Researcher: One valine on a strand of the target touches three of the nanobody's side chains at once. The target is the chaperone NapD from Ramlibacter, possibly just one domain of it.

Its sequence is: MTAPPDPPAGVFHVAGVLVQTLPGFQRSVGQRVAQVAGAFVHAESGDGKLVVTIESEDGAYILDQLTQLQHMSGVMSAVLVSEHSEPLSAADEVLSHDLAQDTP

The starting nanobody is: DVQLVESGGGLVQPGGSLRLSCAASGRAISEYTVGWFRQAPGKAREFVVAILPSGIKFDAVSLEGRFTISRDNAKNTVYLQINSLRPEDTAVYYCASGTGSGLFGAINDKGYDYWGQGTLVTVSS

Predicted structure:
């Protein structure tokens, strides 16, 4: 056998994104982010910030979603504040949980 | 270096309230991001709330606003007020402080350099 099924893309990407919302938009932005595949809202602040992760095997997807967040109605800014990659050989369930708790 | 000692844990009834304390020594607690984390039996440690040196507070969305952090600089102490306690809130609660960068440092346990020993909260009917 010259080419076994290749491993998946080799890495699993997680981007940490800090979203600043306009006054009054924190809930609606949070709800829209929660509908994005691979995106999770972990925390919110009293001054309108949301702490978001976006995860994917495809790094281009993450950049596309960051761009869409930056243009989303009610979003003042969306800034990439951390990025993490794991080999896909690690346990998927553990990776999702641990990446939500990682720091840059 | 700063040292952190949690207190105030115990056995409480569902629907009750509890205030945990995190007394700091060695350095002014206002210089640090201070966070509360918890670890239930068999579960990973999870973020609860944090307060930045600026006073900005972050709350875990999954906890539905039942957890409130406050800081008393004169007593060099941070508090966690827990309301509407549920059996699933049973856990060891940890206070942590860090000088880590970024707001993701506030919600991730790896962003914290100094940890207390933890205080057990048990919620049972």

How do they meet?

Modeller: Every structure and binding outcome here is computed, not measured. Numbering runs sequentially along each chain, without an antibody scheme. That valine is target Val51, touched by the binder's Phe58 in CDR2 and Phe104 and Ile107 in CDR3. Binder Asp59 and framework Val61 form backbone hydrogen bonds with target Glu44 and His42. Each candidate is built on, and compared with, the best design so far: the incumbent.

Researcher: Is the candidate with Leu103Glu and Asp109Ala, both in CDR3, a poorer binder than the start?

Modeller: No, it is predicted to bind better, and becomes the incumbent. Glu103 lies against target Leu18 as the leucine did, and neither residue at 109 makes steady contact. The pose shifts, and binder Phe104 leaves target Thr53. These contacts don't explain the gain or single out either mutation.

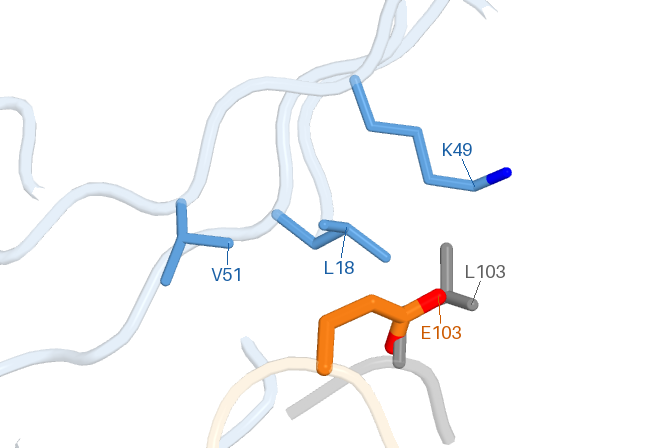
Leu103Glu near target Leu18, Lys49 and Val51, with the old side chain gray, the new orange and target residues blue. These views use one predicted model apiece and draw its polar contacts as dashes; only those that persist from model to model count as bonds in the text.

Researcher: What's the verdict on Phe58Lys with Asp59Asn?

Modeller: Unfavourable, with much weaker predicted binding and no reliable pose. Phe58 rests on target Ser45, Lys49 and Val51, so lysine may both cover that surface poorly and repel Lys49. Asparagine would remove a negative charge near target Glu44, but any benefit is hidden.

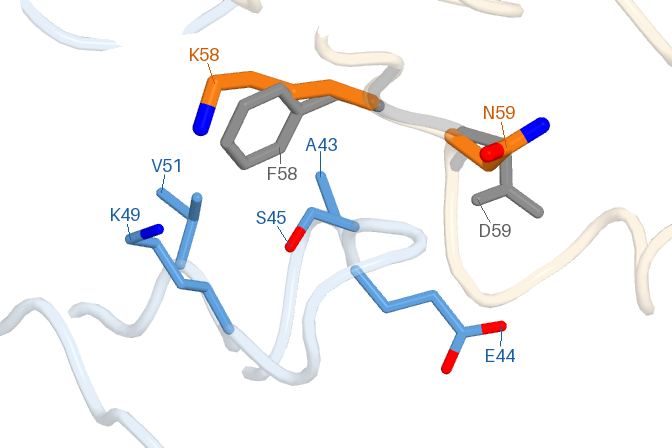
Phe58Lys and Asp59Asn laid onto the earlier pose, beside target Glu44, Lys49 and Val51.

Researcher: Is Ile107Trp likely to gain or lose affinity?

Modeller: It is predicted to lose a great deal. Ile107 fits against target His42 and Val51, whereas the tryptophan candidate finds no dependable placement. The double ring is probably too bulky there.

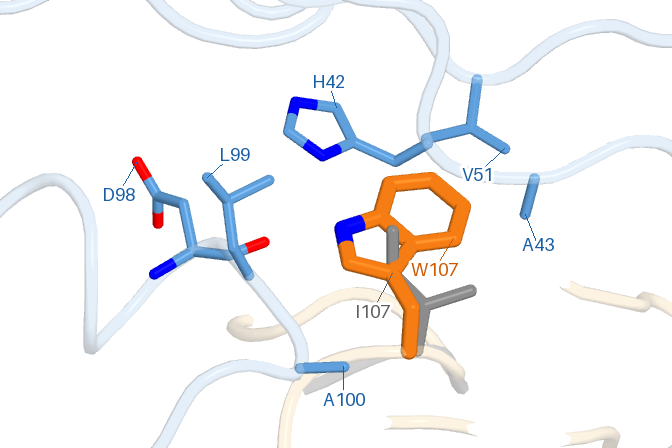
Ile107Trp overlaid on the earlier pose, near target His42, Ala43 and Val51.

Researcher: How does Ala109Leu affect the thermodynamic favourability of binding?

Modeller: It is essentially unaffected in the prediction. Neither side chain keeps a steady hold on the target, so the extra hydrophobic surface seems to go unused. Ala109 stays.

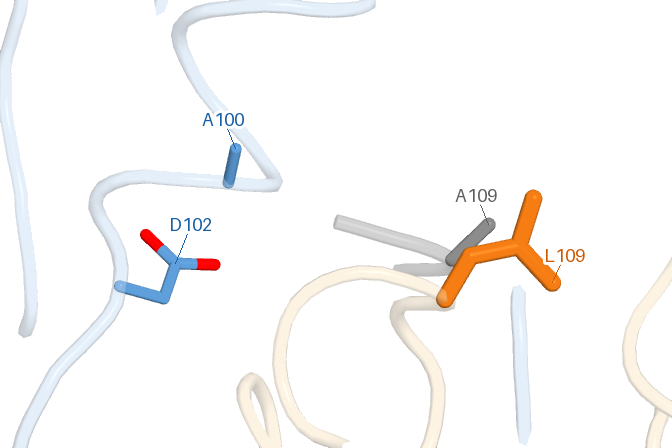
Ala109Leu near target Ala100 and Asp102.

Researcher: Is Phe58Asn with Asn108Arg worth synthesizing for tighter binding?

Modeller: No, it is predicted to bind far worse, without a trustworthy pose. A small amide replaces the ring on target Val51, and a long cation replaces the CDR3 asparagine touching target Ala100. Either could be responsible.

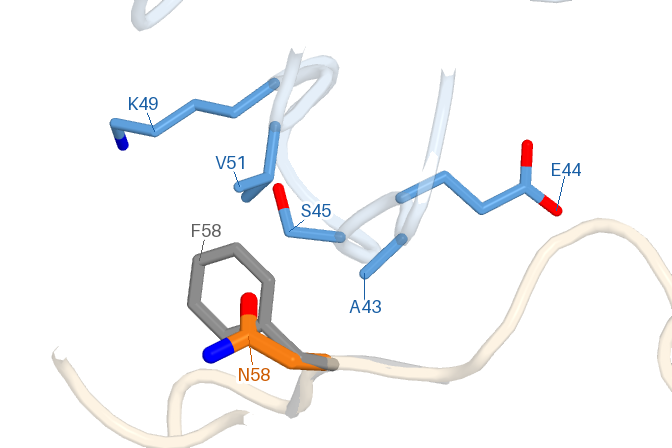
Phe58Asn laid onto the earlier pose, by target Ser45, Lys49 and Val51.

Researcher: Does Glu103Tyr with Phe104Ile make a poorer binder?

Modeller: Yes, far poorer in the model, and its placement is uncertain. In the incumbent, Glu103 touches target Leu18, while Phe104 spans Gly16, Val17, Val51, Val52, Val81 and Leu99. Isoleucine, branched close to the backbone, may fit that nonpolar patch badly, but this pair cannot establish it.

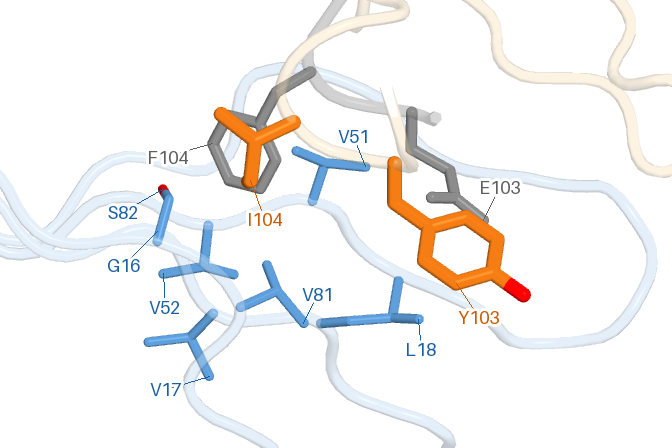
Phe104Ile and Glu103Tyr near target Gly16, Leu18, Val51 and Val81.

Researcher: And the verdict on Ile107Glu with Lys110Arg?

Modeller: Strongly unfavourable, with no credible complex predicted. Binder Lys110 touches target His97, and arginine keeps its charge. I suspect the glutamate more, since burying a carboxylate against target Val51 would cost it its water.

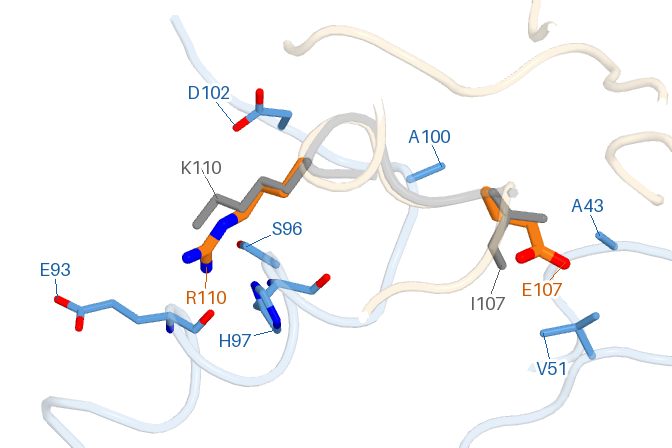
Ile107Glu and Lys110Arg overlaid on the earlier pose, near target Val51 and His97.

Researcher: Would Asp59Asn with Ile107Glu gain or lose affinity?

Modeller: A large loss is predicted, again without a settled pose. Asparagine could in principle keep the backbone bond to target Glu44, which points to the charge at 107, though neither mutation is isolated.

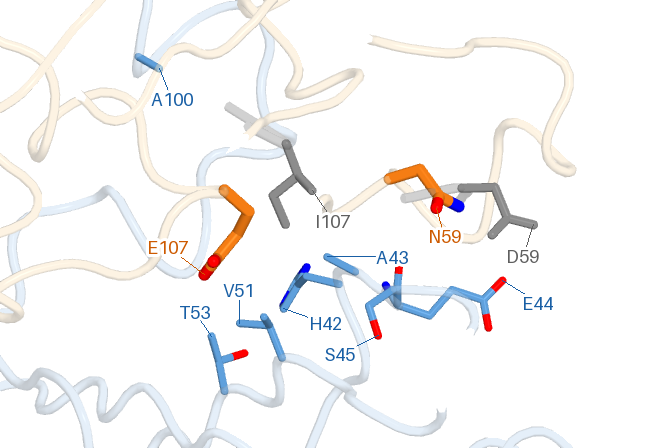
Ile107Glu and Asp59Asn near target His42, Glu44 and Val51.

Researcher: What do Ala28Ser and Asn108Thr do to the favourability of binding?

Modeller: It goes up in the prediction, and both enter the incumbent. Position 28, in CDR1, has no steady contact before or after. Asn108 lay on target Ala100, while Thr108 only grazes Asp98. Binder Ile107 gains target Ala43, and Phe104 trades Val52 for Thr53. That resettling may help, but neither mutation can take the credit alone.

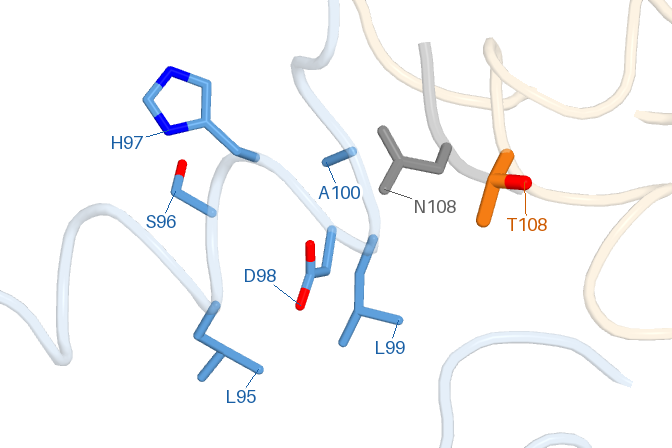
Asn108Thr beside target Asp98, Leu99 and Ala100.

Researcher: Is Ile56Phe with Phe58Leu worth making?

Modeller: No, predicted binding is much worse and the pose unresolved. Binder Ile56 touches Asp47 in a target loop, where a ring might crowd, and leucine offers target Val51 less surface than Phe58 does. Keeping both positions hydrophobic is not enough.

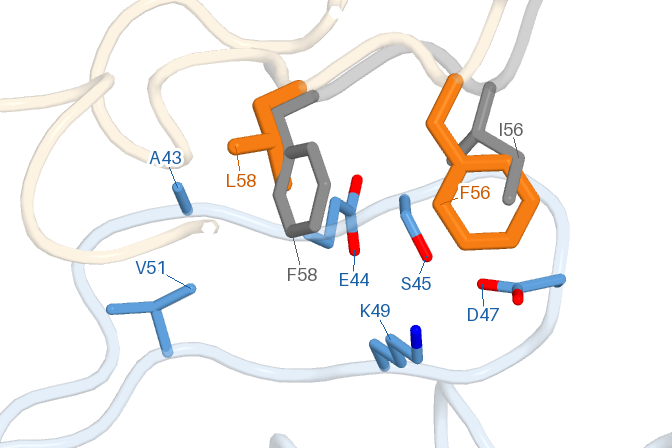
Phe58Leu and Ile56Phe near target Asp47, Lys49 and Val51.

Researcher: Is the Phe58Pro and Asp59Tyr candidate a poorer binder?

Modeller: Yes, much poorer by prediction. Tyr59 keeps the backbone bond to target Glu44, adds hydrogen bonds to Gln26 and Glu44, and lies against Glu44 and Ser45. But Pro58 merely brushes those last two, giving up Lys49 and Val51. Binder Lys57 also loses its backbone bond to target Gly46, and Glu103 nears the like-charged Asp47. The new bonds apparently cannot repay those costs.

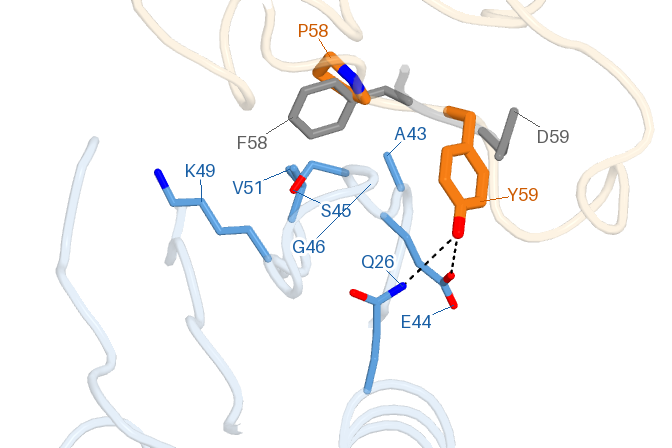
Asp59Tyr and Phe58Pro near target Gln26, Glu44, Ser45 and Val51.

Researcher: What's the verdict on Ile107Tyr?

Modeller: Unfavourable, with far weaker modelled binding. Tyrosine keeps target Val51 but loses Ala43, while binder Glu103 comes off Leu18 and Phe104 off Thr53. Taken with tryptophan, this suggests that a large ring here displaces CDR3.

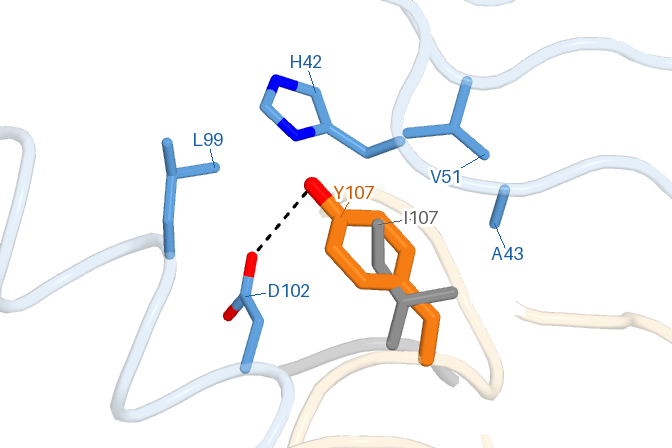
Ile107Tyr near target His42, Ala43 and Val51.

Researcher: Should Lys57His with Phe58Asn gain or lose affinity?

Modeller: It is expected to lose heavily, with no convincing pose. Lys57 bonds to target Gly46 through its backbone, which histidine could also do, so the missing ring at 58 is the likelier cause.

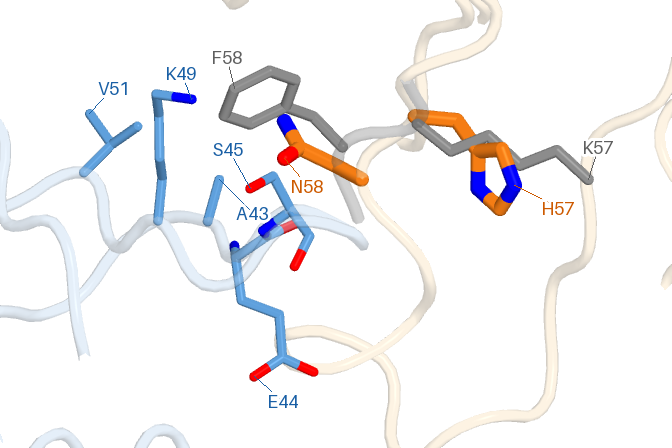
Phe58Asn and Lys57His laid onto the earlier pose, beside target Ser45, Lys49 and Val51.

Researcher: How is favourability affected by Phe58Arg with Asp59Lys?

Modeller: It drops sharply in the prediction, and the pose becomes unreliable. Lys59 might seem to complement target Glu44, but the existing bond there is between backbones. Arginine, meanwhile, would put a positive charge where the ring meets target Lys49 and Val51.

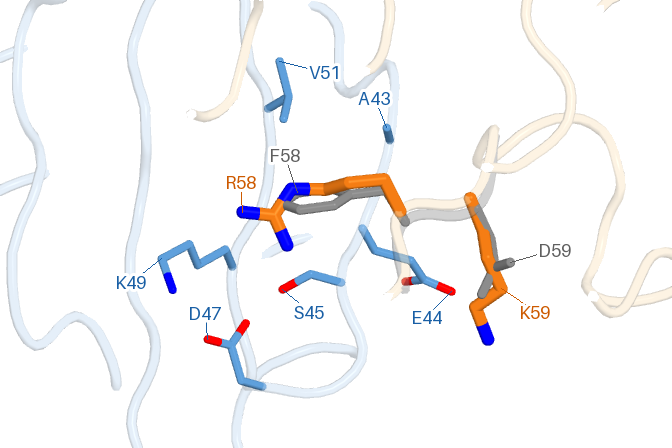
Phe58Arg and Asp59Lys overlaid on the earlier pose, near target Glu44, Lys49 and Val51.

Researcher: Is Asp59Thr with Phe104Asp worth synthesizing?

Modeller: No, it is predicted to bind far worse and has no clear placement. Aspartate would bring a charge onto the largely nonpolar patch around target Val17, Val51 and Val81. That probably matters more than threonine opposite Glu44, though the two are not separated.

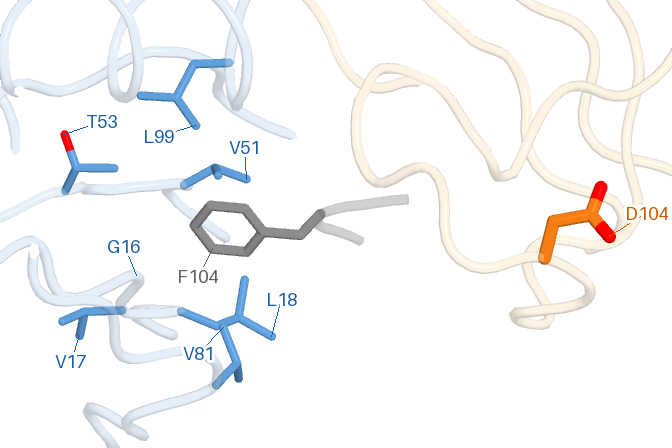
Phe104Asp laid onto the earlier pose, among target Gly16, Val17, Val51 and Val81.

Researcher: Does Phe104Leu give a poorer binder?

Modeller: No, a roughly equivalent one in the model, so Phe104 stays. Leucine retains target Val81 while losing Gly16, Val17, Val51 and Thr53. The contacts don't explain that tolerance, but an aromatic ring appears dispensable here.

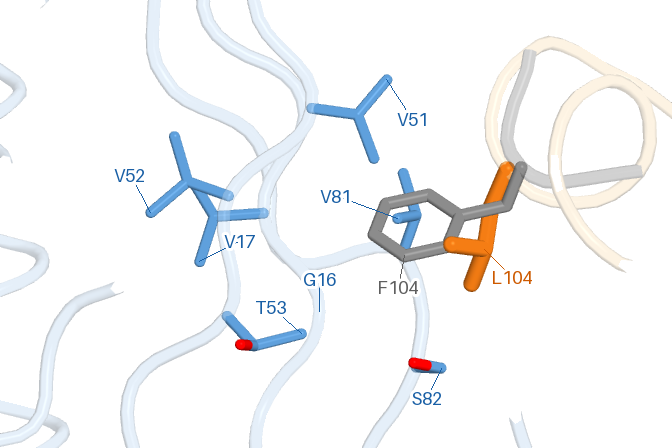
Phe104Leu near target Gly16, Val51 and Val81.

Researcher: What's the verdict on Glu103Tyr alone?

Modeller: Neutral. Predicted binding is about unchanged, and Glu103 stays. Tyrosine keeps target Leu18 and Lys49, adds Ser45 and Asp47, and hydrogen-bonds to Asp47 and Lys49. Binder Phe58 loses Lys49, however, and Phe104 swaps Thr53 for Val52, so the changes may cancel. This casts suspicion on Phe104Ile in the earlier pair, although the incumbent has changed since.

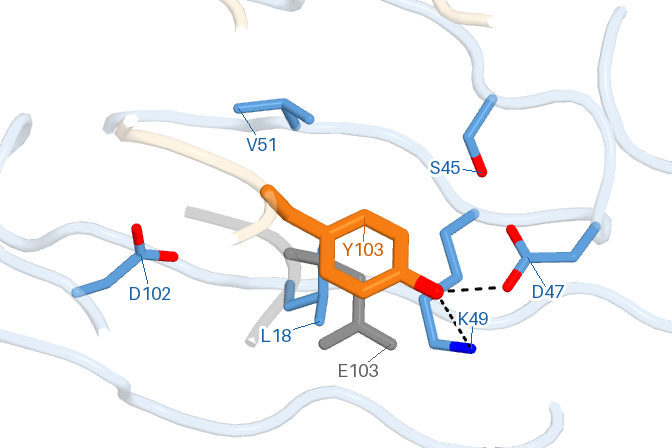
Glu103Tyr beside target Leu18, Ser45, Asp47 and Lys49.

Researcher: Is Thr108Leu likely to gain or lose affinity?

Modeller: It is predicted to gain, and becomes the incumbent. Where threonine only skimmed target Asp98, leucine settles against Asp98 and Leu99 in a helix. That hydrophobic contact seems to outweigh binder Phe104 losing Val17 and Thr53, Ile107 losing Ala43, and Glu103 approaching Asp47.

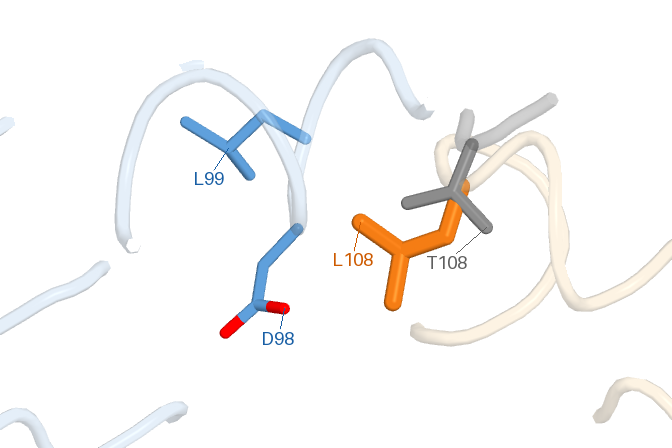
Thr108Leu beside target Asp98 and Leu99.

Researcher: Which design is best overall?

Modeller: That one, carrying Ala28Ser, Leu103Glu, Asp109Ala and leucine in place of the original Asn108. It is predicted to bind far better than the start, with moderate confidence in the interface.

Its sequence is: DVQLVESGGGLVQPGGSLRLSCAASGRSISEYTVGWFRQAPGKAREFVVAILPSGIKFDAVSLEGRFTISRDNAKNTVYLQINSLRPEDTAVYYCASGTGSGEFGAILAKGYDYWGQGTLVTVSS

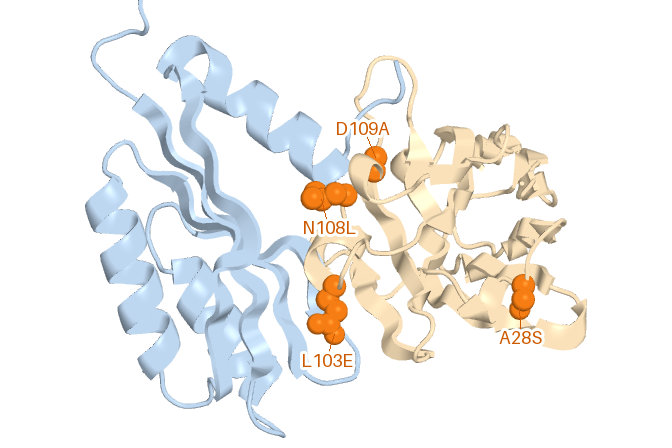
The final complex, with the target pale blue, the binder pale orange and side chains that differ from the start as orange spheres.

Researcher: So what does this target want from a binder?

Modeller: The predictions favour hydrophobic cover around target Val51, beside backbone bonds from binder Lys57, Asp59 and Val61 to target Gly46, Glu44 and His42. Keep Phe58: every candidate replacing it fares much worse, although each carries a second mutation. At 107 they favour compact, aliphatic isoleucine, and at 104 phenylalanine or leucine reaching target Val81. Leucine at 108 extends the interface to the target's helix.

The edges are more tolerant. Position 103 accepts tyrosine or glutamate, which in the final model lies on target Leu18 and forms a salt bridge with Lys49. Position 109 accepts alanine or leucine, with Ala109 ending up against target Gln101. The predictions argue against large rings at 107 and, less directly, against isoleucine at 104, charges at 58, 104 or 107, and trading away the packing on Val51 at 58 for extra hydrogen bonds.